Stepwise mutation of a minibinder against Catovirus uridine kinase

Target, uridine kinase from Catovirus (possibly a single domain of it): MNIVEAYIKFKNKLIIIISGISGSGKTELSKNISKLLDLKLINLNKYCRKDYNKTIKLQGNTEVINWDSDDVYDWDKFNKDVNDNYKNGVVLTGVSFPRDKINFTPDYHIQIKLSKQNLLKKRSEILDELEDNCSGTSENKIDKNLEYTLFNQVTYPYYLNLTNNSDITKFLNANEYINLSNDEYNEKLYDEAFDYLMKQISKAVYSQ

Starting minibinder: GKSIKDMSPEERRAYVKEKAKNFYENFQREKAERFGGGKSSMEERREFYRAYFKELVPIIERLREILKDA

Predicted complex (target, then binder):
């Protein structure tokens, strides 16, 4: 029996959230933690509503689909799947887990933090080699000025609200790693997440 | 040294906190020795961390017993 199994035996619950903006490394980190702890991984991007089409008007009267919104997800389905799995332990990953949308409280919520400048860099890289979140396939030609306007008016404010609207227990400052190779970046995040979880889970078990 | 059985509850909490801190610091030193000099795979890191999780269990169980004696 390992320490994670002991935690679940005493608490009958383990919910670990790993969050961050798309391209922050949250998906790779969550896969590594899920493999490390031998826990099921649930990715929020599997719960995108197929009928989502809400728009937002930018300066200059241009309308675009607002993918930076909690309304893009089927929260009822997500919450049900989490509730079916949390007693055996689960790792959740996604961009947002706001208190008013989820019906559970995480044991640990790790968020990858980036500065505005590094968020803008990561968003530009995503647009070049996109991992599909909820955006779907798009052949829209996006004016680079429109991308910057969207980031300032929608994307960055949404990202700032994640801290205020979520029960986050640990921030990983990824800015120090932004210039490392992708492998080294992911290694640093993994080391920090492991160190945090090892310390917290151990303390919770021996304090029982 | 003073026997654990002779410790007050407060002394036992302080003892457990110090032992947990020492295990954490020793782990950080071992990690730095193993991985601080260069390239490693994520699989190597995962194996090191899993081994540590297993080695930690008897230590944590002992610390829990010390605190539970009340």
């Amino acid at each position: 029996m390992n320490i994670v199994e002991a935690y679940i035996k005493f608490k009958n619950k383990l919910i670990i959230i790993i969050s961050g903006i798309s391209g922050s490394g949250k998906t790779e980190l969550s896969k590594n933690i899920s493999k490390l702890l031998d826990l099921k991984l649930i990715n929020l991007n599997k719960y995108c509503r197929k009928d989502y089409n809400k728009t937002i008007k930018l300066q200059g009267n241009t309308e675009v689909i607002n993918w930076d919104s909690d309304d893009v997800y089927d929260w009822d389905k997500f919450n049900k799947d989490v509730n079916d799995n949390y007693k055996n332990g689960v790792v959740l990953t996604g961009v947002s887990f706001p208190r008013d949308k989820i019906n559970f409280t995480p044991d640990y919520h790790i968020q990858i933090k980036l500065s505005k400048q590094n968020l803008l860099k990561k968003r530009s890289e995503i647009l070049d080699e996109l991992e599909d979140n909820c955006s779907g396939t798009s052949e829209n030609k996006i004016d680079k000025n429109l991308e910057y306007t969207l980031f300032n008016q929608v994307t960055y404010p949404y990202y700032l609200n994640l801290t205020n609207n979520s029960d986050i227990t640990k921030f990983l400052n990824a800015n120090e790693y932004i210039n490392l190779s992708n492998d080294e970046y992911n290694e640093k995040l993994y080391d920090e997440a492991f160190d945090y979880l090892m310390k917290q889970i151990s303390k919770a078990v021996y304090s029982q | 040294g003073k026997s654990i059985k002779d410790m007050s509850p407060e002394e036992r909490r302080a003892y457990v906190k110090e032992k947990a801190k020492n295990f954490y610091e020793n782990f950080q030193r071992e990690k730095a020795e193993r991985f601080g000099g260069g390239k490693s795979s994520m699989e190597e890191r995962r194996e090191f961390y899993r081994a540590y999780f297993k080695e930690l269990v008897p230590i944590i169980e002992r610390l829990r017993e010390i605190l539970k004696d009340a």

All structures and effects described here come from computation, and none has been measured in an experiment.

1. The first step makes A20->F/F27->Y in binder helix 1. A20 rests against target Y206, and F27 lies on target F194 and M198. The pair is predicted to stabilize the complex and becomes the template, the design that further mutations build on. F20 spreads across target K199, S202, K203 and Y206, while Y27 keeps the old ring contacts and adds a hydrogen bond to target D195. Extra buried surface and a hydroxyl paired with a carboxylate could both help, and the step cannot separate them.

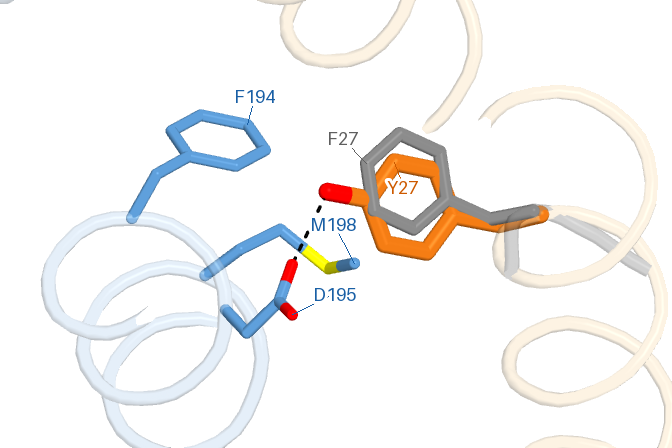
F27->Y beside target F194, D195 and M198, with the old side chain in gray, the new one in orange and target residues in blue. The close-ups each come from a single predicted structure, whose polar contacts are dashed; the text follows the consensus of the predictions, so the two can differ.

2. In S41->T/Y49->N, binder loop residue S41 has no lasting target contact, while Y49 in helix 2 sits among target L36, Y190, D191 and F194 and hydrogen bonds to D191. The result is a large predicted loss, so the template stays. T41 remains free of steady contacts. N49 touches target F194 and hydrogen bonds to Y190, but gives up L36 and D191. A small amide probably cannot fill the space the ring occupies.

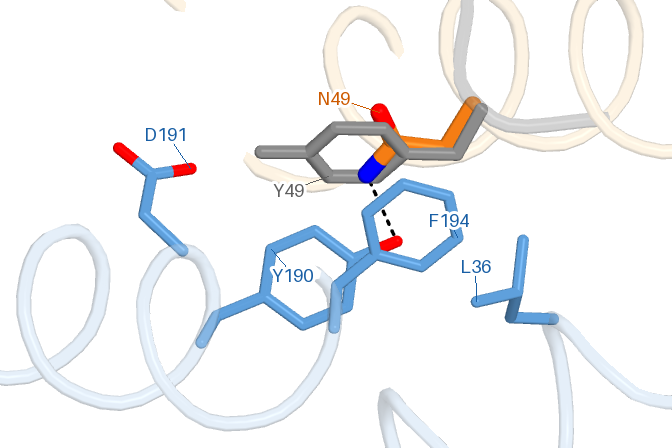
Y49->N with target L36, Y190, D191 and F194.

3. R46->S/I60->F changes helix 2, where R46 lies against target L36 and the like-charged K35, and I60 nestles among target I3, S202, V205 and Y206. Predicted affinity decreases sharply, and the pair is dropped. S46 hydrogen bonds to target Y190. F60 keeps target I3 and V205 but trades S202 and Y206 for F10, and binder F20 and Y24 also lose contacts. The bulkier ring may be shifting the binder, though the serine could contribute.

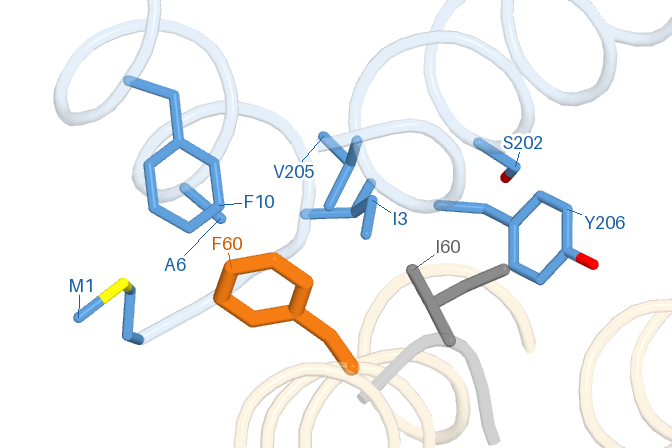
I60->F among target residues including I3, F10, S202, V205 and Y206.

4. Next comes Y49->N/R50->V in helix 2. Y49 bonds to target D191 amid L36, Y190 and F194, while R50 forms a salt bridge with target D38 and a hydrogen bond to the backbone of target K35. By the model, this variant is far less likely to bind, and it is set aside. It has no reliable placement from which to read new contacts. As in step 2, removing the tyrosine is a plausible cause, perhaps compounded by losing the arginine's polar links.

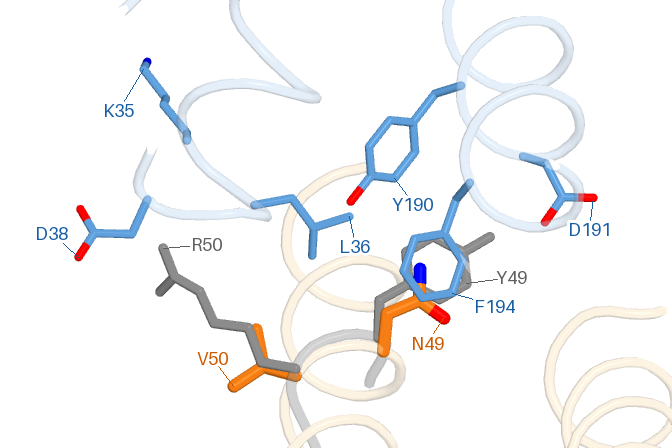
Y49->N/R50->V with target K35, L36, D38, Y190, D191 and F194.

5. Y27->W/M42->N alters both helices. Y27 in helix 1 covers target F194 and M198 and bonds to D195, and M42 in helix 2 touches target N32, E187 and Y190. The mutations are predicted to destabilize the complex severely, and neither is kept. The binding geometry is too uncertain to explain why. On chemical grounds, tryptophan is larger and lacks the hydroxyl, while asparagine offers less nonpolar surface than methionine.

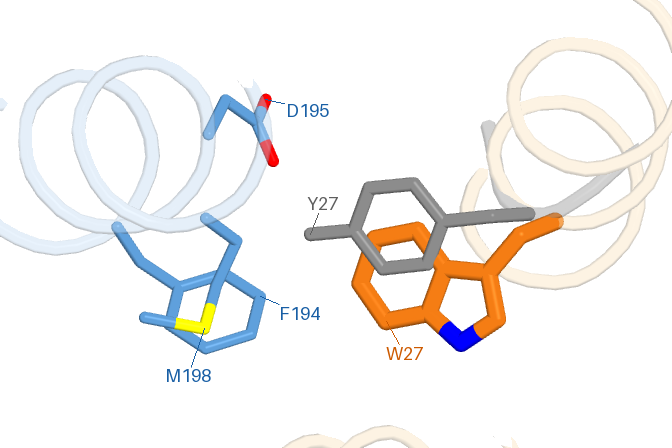
Y27->W next to target F194, D195 and M198.

6. With F20->Q/R46->K, the step replaces the helix 1 ring that spans target K199, S202, K203 and Y206, along with the helix 2 arginine beside target K35 and L36. A large predicted loss leaves the template unchanged. No dependable bound structure emerges. Since lysine preserves the charge at position 46, the aromatic-to-polar change at position 20 seems the likelier cause.

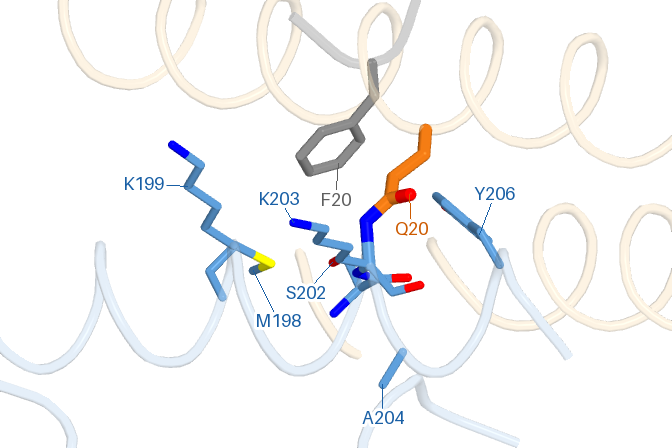
F20->Q with target residues including K199, S202, K203 and Y206.

7. F20->M/R45->Y changes the same helix 1 ring together with R45 in helix 2, which lies along target Y190 and forms salt bridges with target E187 and D191. Predicted affinity decreases steeply, so the variant is discarded. The model cannot place it with any certainty. Taking a positive charge away from an acidic patch is probably costly, but the methionine may share the blame.

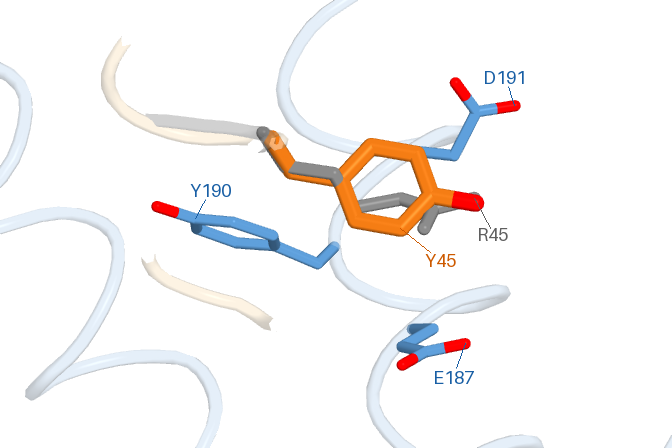
R45->Y with target E187, Y190 and D191.

8. R50->Y/R64->M replaces two helix 2 arginines. R50 links to target D38 and the K35 backbone, and R64 leans on target F10 and Y206. The model finds this design much less likely to bind, and the template stands. Its position on the target is unresolved, so any reason is tentative. Tyrosine cannot make the salt bridge, and methionine lacks the flat, charged group that often suits aromatic neighbors.

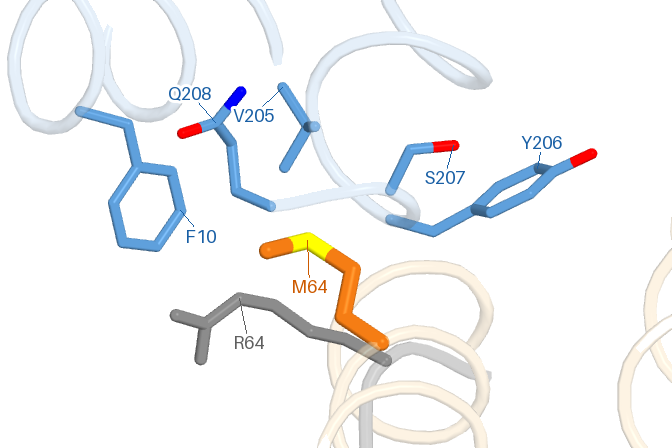
R64->M, with the variant laid onto the template's pose, near target F10, V205, Y206, S207 and Q208.

9. In K17->R/R46->A, helix 1 residue K17 only grazes target Y206, and helix 2 residue R46 contacts target K35 and L36. Predicted affinity is essentially unchanged, and the template is retained. R17 is just as peripheral, A46 merely brushes target L36 and Y190, and binder R50 loses its hydrogen bond to the target K35 backbone. R46 therefore looks dispensable, possibly because repulsion from target K35 offsets its packing. That points suspicion toward I60->F in step 3 and F20->Q in step 6.

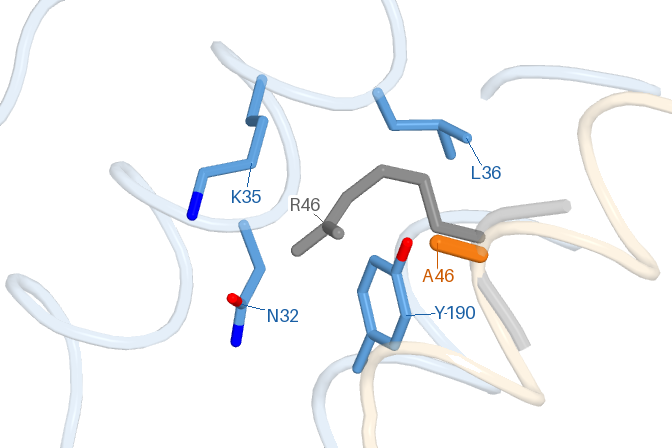
R46->A with target N32, K35, L36 and Y190.

10. K31->F/L56->F puts a phenylalanine in each helix. K31 in helix 1 touches target D191 and pairs with the charge of D195, while L56 in helix 2 meets target M198. The predicted loss is large, and neither mutation carries forward. There is no trustworthy structure to inspect. A ring is presumably a poor partner for the aspartates, and the extra bulk at position 56 may crowd the interface.

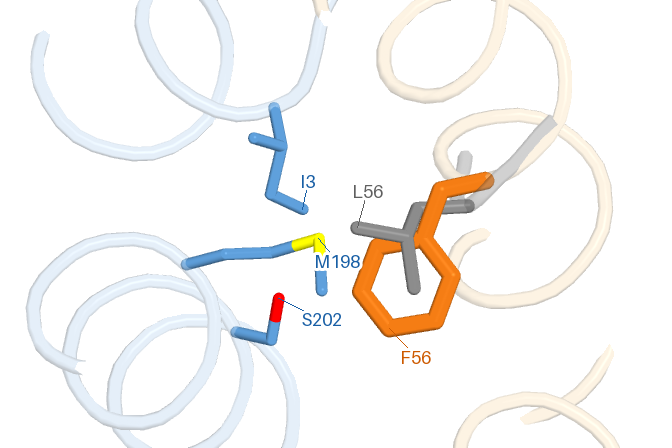
L56->F near target I3, M198 and S202.

11. Q28->H/R50->E involves polar contacts: Q28 in helix 1 hydrogen bonds to target D195, and R50 in helix 2 holds target D38 and the K35 backbone. The pair is predicted to destabilize the complex strongly and is dropped. Those links vanish, leaving H28 only marginally in touch with target D195 and E50 with target L36. Binder Y24 gains a hydrogen bond to target S202. The charge reversal near acidic D38 is the most obvious suspect.

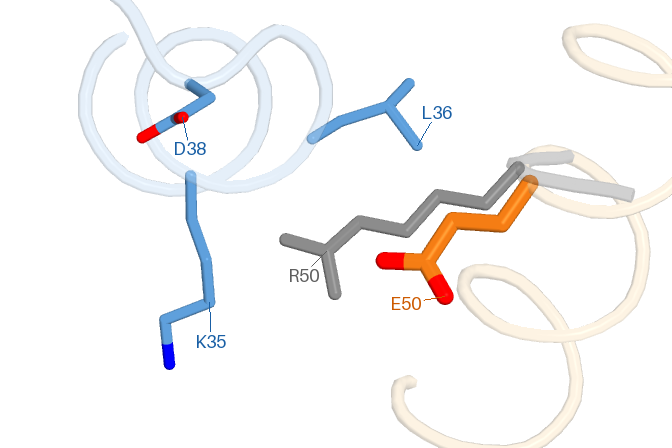
R50->E with target K35, L36 and D38.

12. R46->H/R64->M returns to helix 2, with R46 beside target K35 and L36 and R64 on target F10 and Y206. Predicted affinity decreases greatly, so the template stays. H46 keeps the old packing and adds a hydrogen bond to target Y190, but M64 makes no steady contact, and binder F20 and Y27 lose some packing. Read alongside steps 8 and 9, this suggests that R64 is the more important arginine of the two.

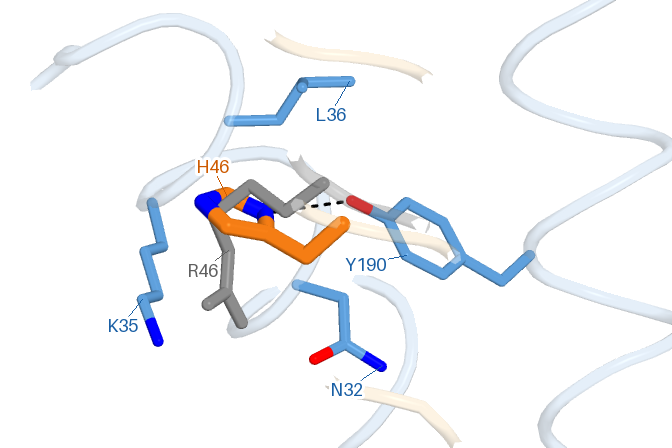
R46->H among target N32, K35, L36 and Y190.

13. V16->A/Y52->I shrinks two side chains. V16 in helix 1 touches target Y206, and Y52 in helix 2 has no persistent contact in the template. This brings a large predicted gain, and the variant becomes the new template. A16 hardly reaches target Y206, while I52 now meets target F194. Binder F20 trades target K203 for M198, and binder Y24 gains packing and a hydrogen bond with target D195, which binder Q28 and K31 release. The smaller residues may let the helices settle more snugly, though neither mutation can be credited alone.

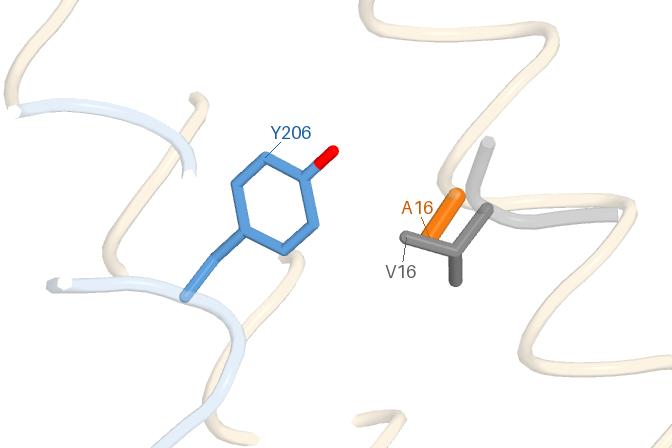
V16->A beside target Y206.

14. In the current template, Y24 in helix 1 lies over target D195, M198 and K199 and bonds to D195, while R50 in helix 2 engages target D38 and the backbone of K35 and L36. Making Y24->H/R50->V gives a predicted loss, and the pair is not kept. H24 retains the hydrogen bond and the contact with target K199 but leaves M198. V50 only skims target L36, and binder K31 loses its salt bridge to target D191. Reduced ring coverage and missing polar links may each play a part.

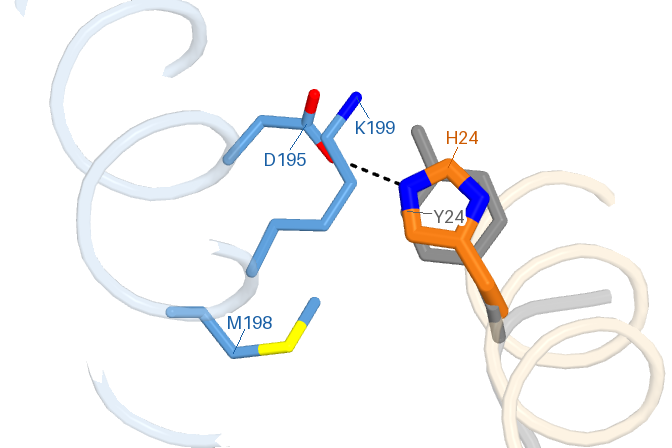
Y24->H with target D195, M198 and K199.

15. A16->G/R45->Y changes the helix 1 alanine at the fringe of target Y206 and the helix 2 arginine that bridges target E187 and D191 beside Y190. The design is far less likely to bind, by the model, and the template remains. G16 stays marginal, and Y45 still lies against target E187 and Y190 but makes no salt bridge. The lost charge is a likely reason, as in step 7, and glycine may also loosen the helix.

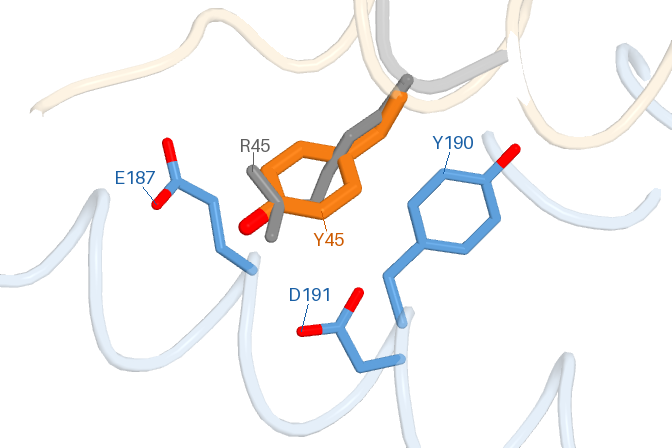
R45->Y alongside target E187, Y190 and D191.

16. R45->W/L63->I, both in helix 2, replaces that same partner of target E187 and D191 and a leucine resting on target Y206. Predicted affinity decreases sharply, and the variant is set aside. I63 keeps its contact. W45 touches target E187 and Y190 without the salt bridges, and binder Y49 stops packing against target D191. Every aromatic tried at position 45 accompanies a large loss, which suggests that packing cannot replace charge here, although each comes with a second mutation.

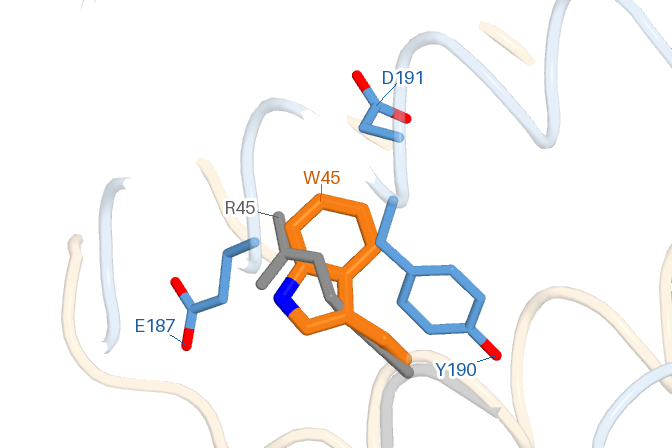
R45->W with target E187, Y190 and D191.

17. Y27->K/M42->H swaps the helix 1 tyrosine on target F194, D195 and M198 and the helix 2 methionine on target E187 and Y190. These mutations are predicted to destabilize the complex greatly and are not adopted. H42 contacts target N32 and Y190 and hydrogen bonds to N32, but K27 finds no stable partner. Binder F20 also slips off target Y206, and binder R64 off target F10. Losing the ring over the hydrophobic patch probably outweighs anything the histidine adds.

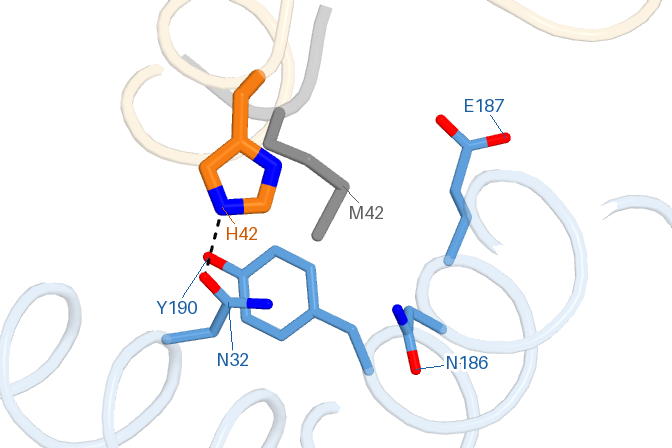
M42->H with target N32, N186, E187 and Y190.

The best design overall is the template from step 13, which carries V16->A/A20->F/F27->Y/Y52->I. It shows a large predicted gain over the start, and its interface is modelled with confidence.

Final sequence: GKSIKDMSPEERRAYAKEKFKNFYENYQREKAERFGGGKSSMEERREFYRAIFKELVPIIERLREILKDA

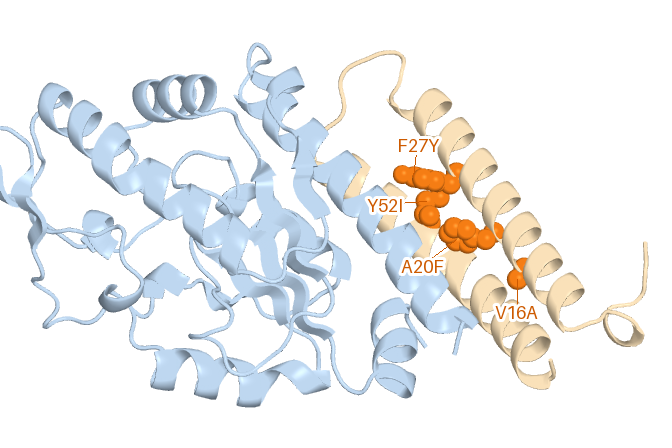
The whole final complex, with the target in pale blue, the binder in pale orange and the side chains that differ from the start as orange spheres.

For this target, the predictions favor a binder that covers target F194 and M198 with well-fitted hydrophobic side chains: aromatics at binder positions 20, 24, 27, 49 and 53, and aliphatics at 52 and 56. Tyrosine suits 24, 27 and 49, where the hydroxyl can also reach target D195 or D191. Binder I60, L63, R64 and L67 gather around target Y206, and alanine appears sufficient at nearby position 16.

Around that core, the predictions favor positive charges facing the target's acids: binder R45 for E187 and D191, K31 for D191, and R50 for D38. Binder position 46, next to target K35, seems not to need a charge. The predictions argue against aromatics at 31, 45, 56 and 60, nonaromatic polar residues at 20, 27 and 49, tryptophan at 27, and replacing R50 or R64. Because every step pairs two mutations, each of these single-position preferences is an inference.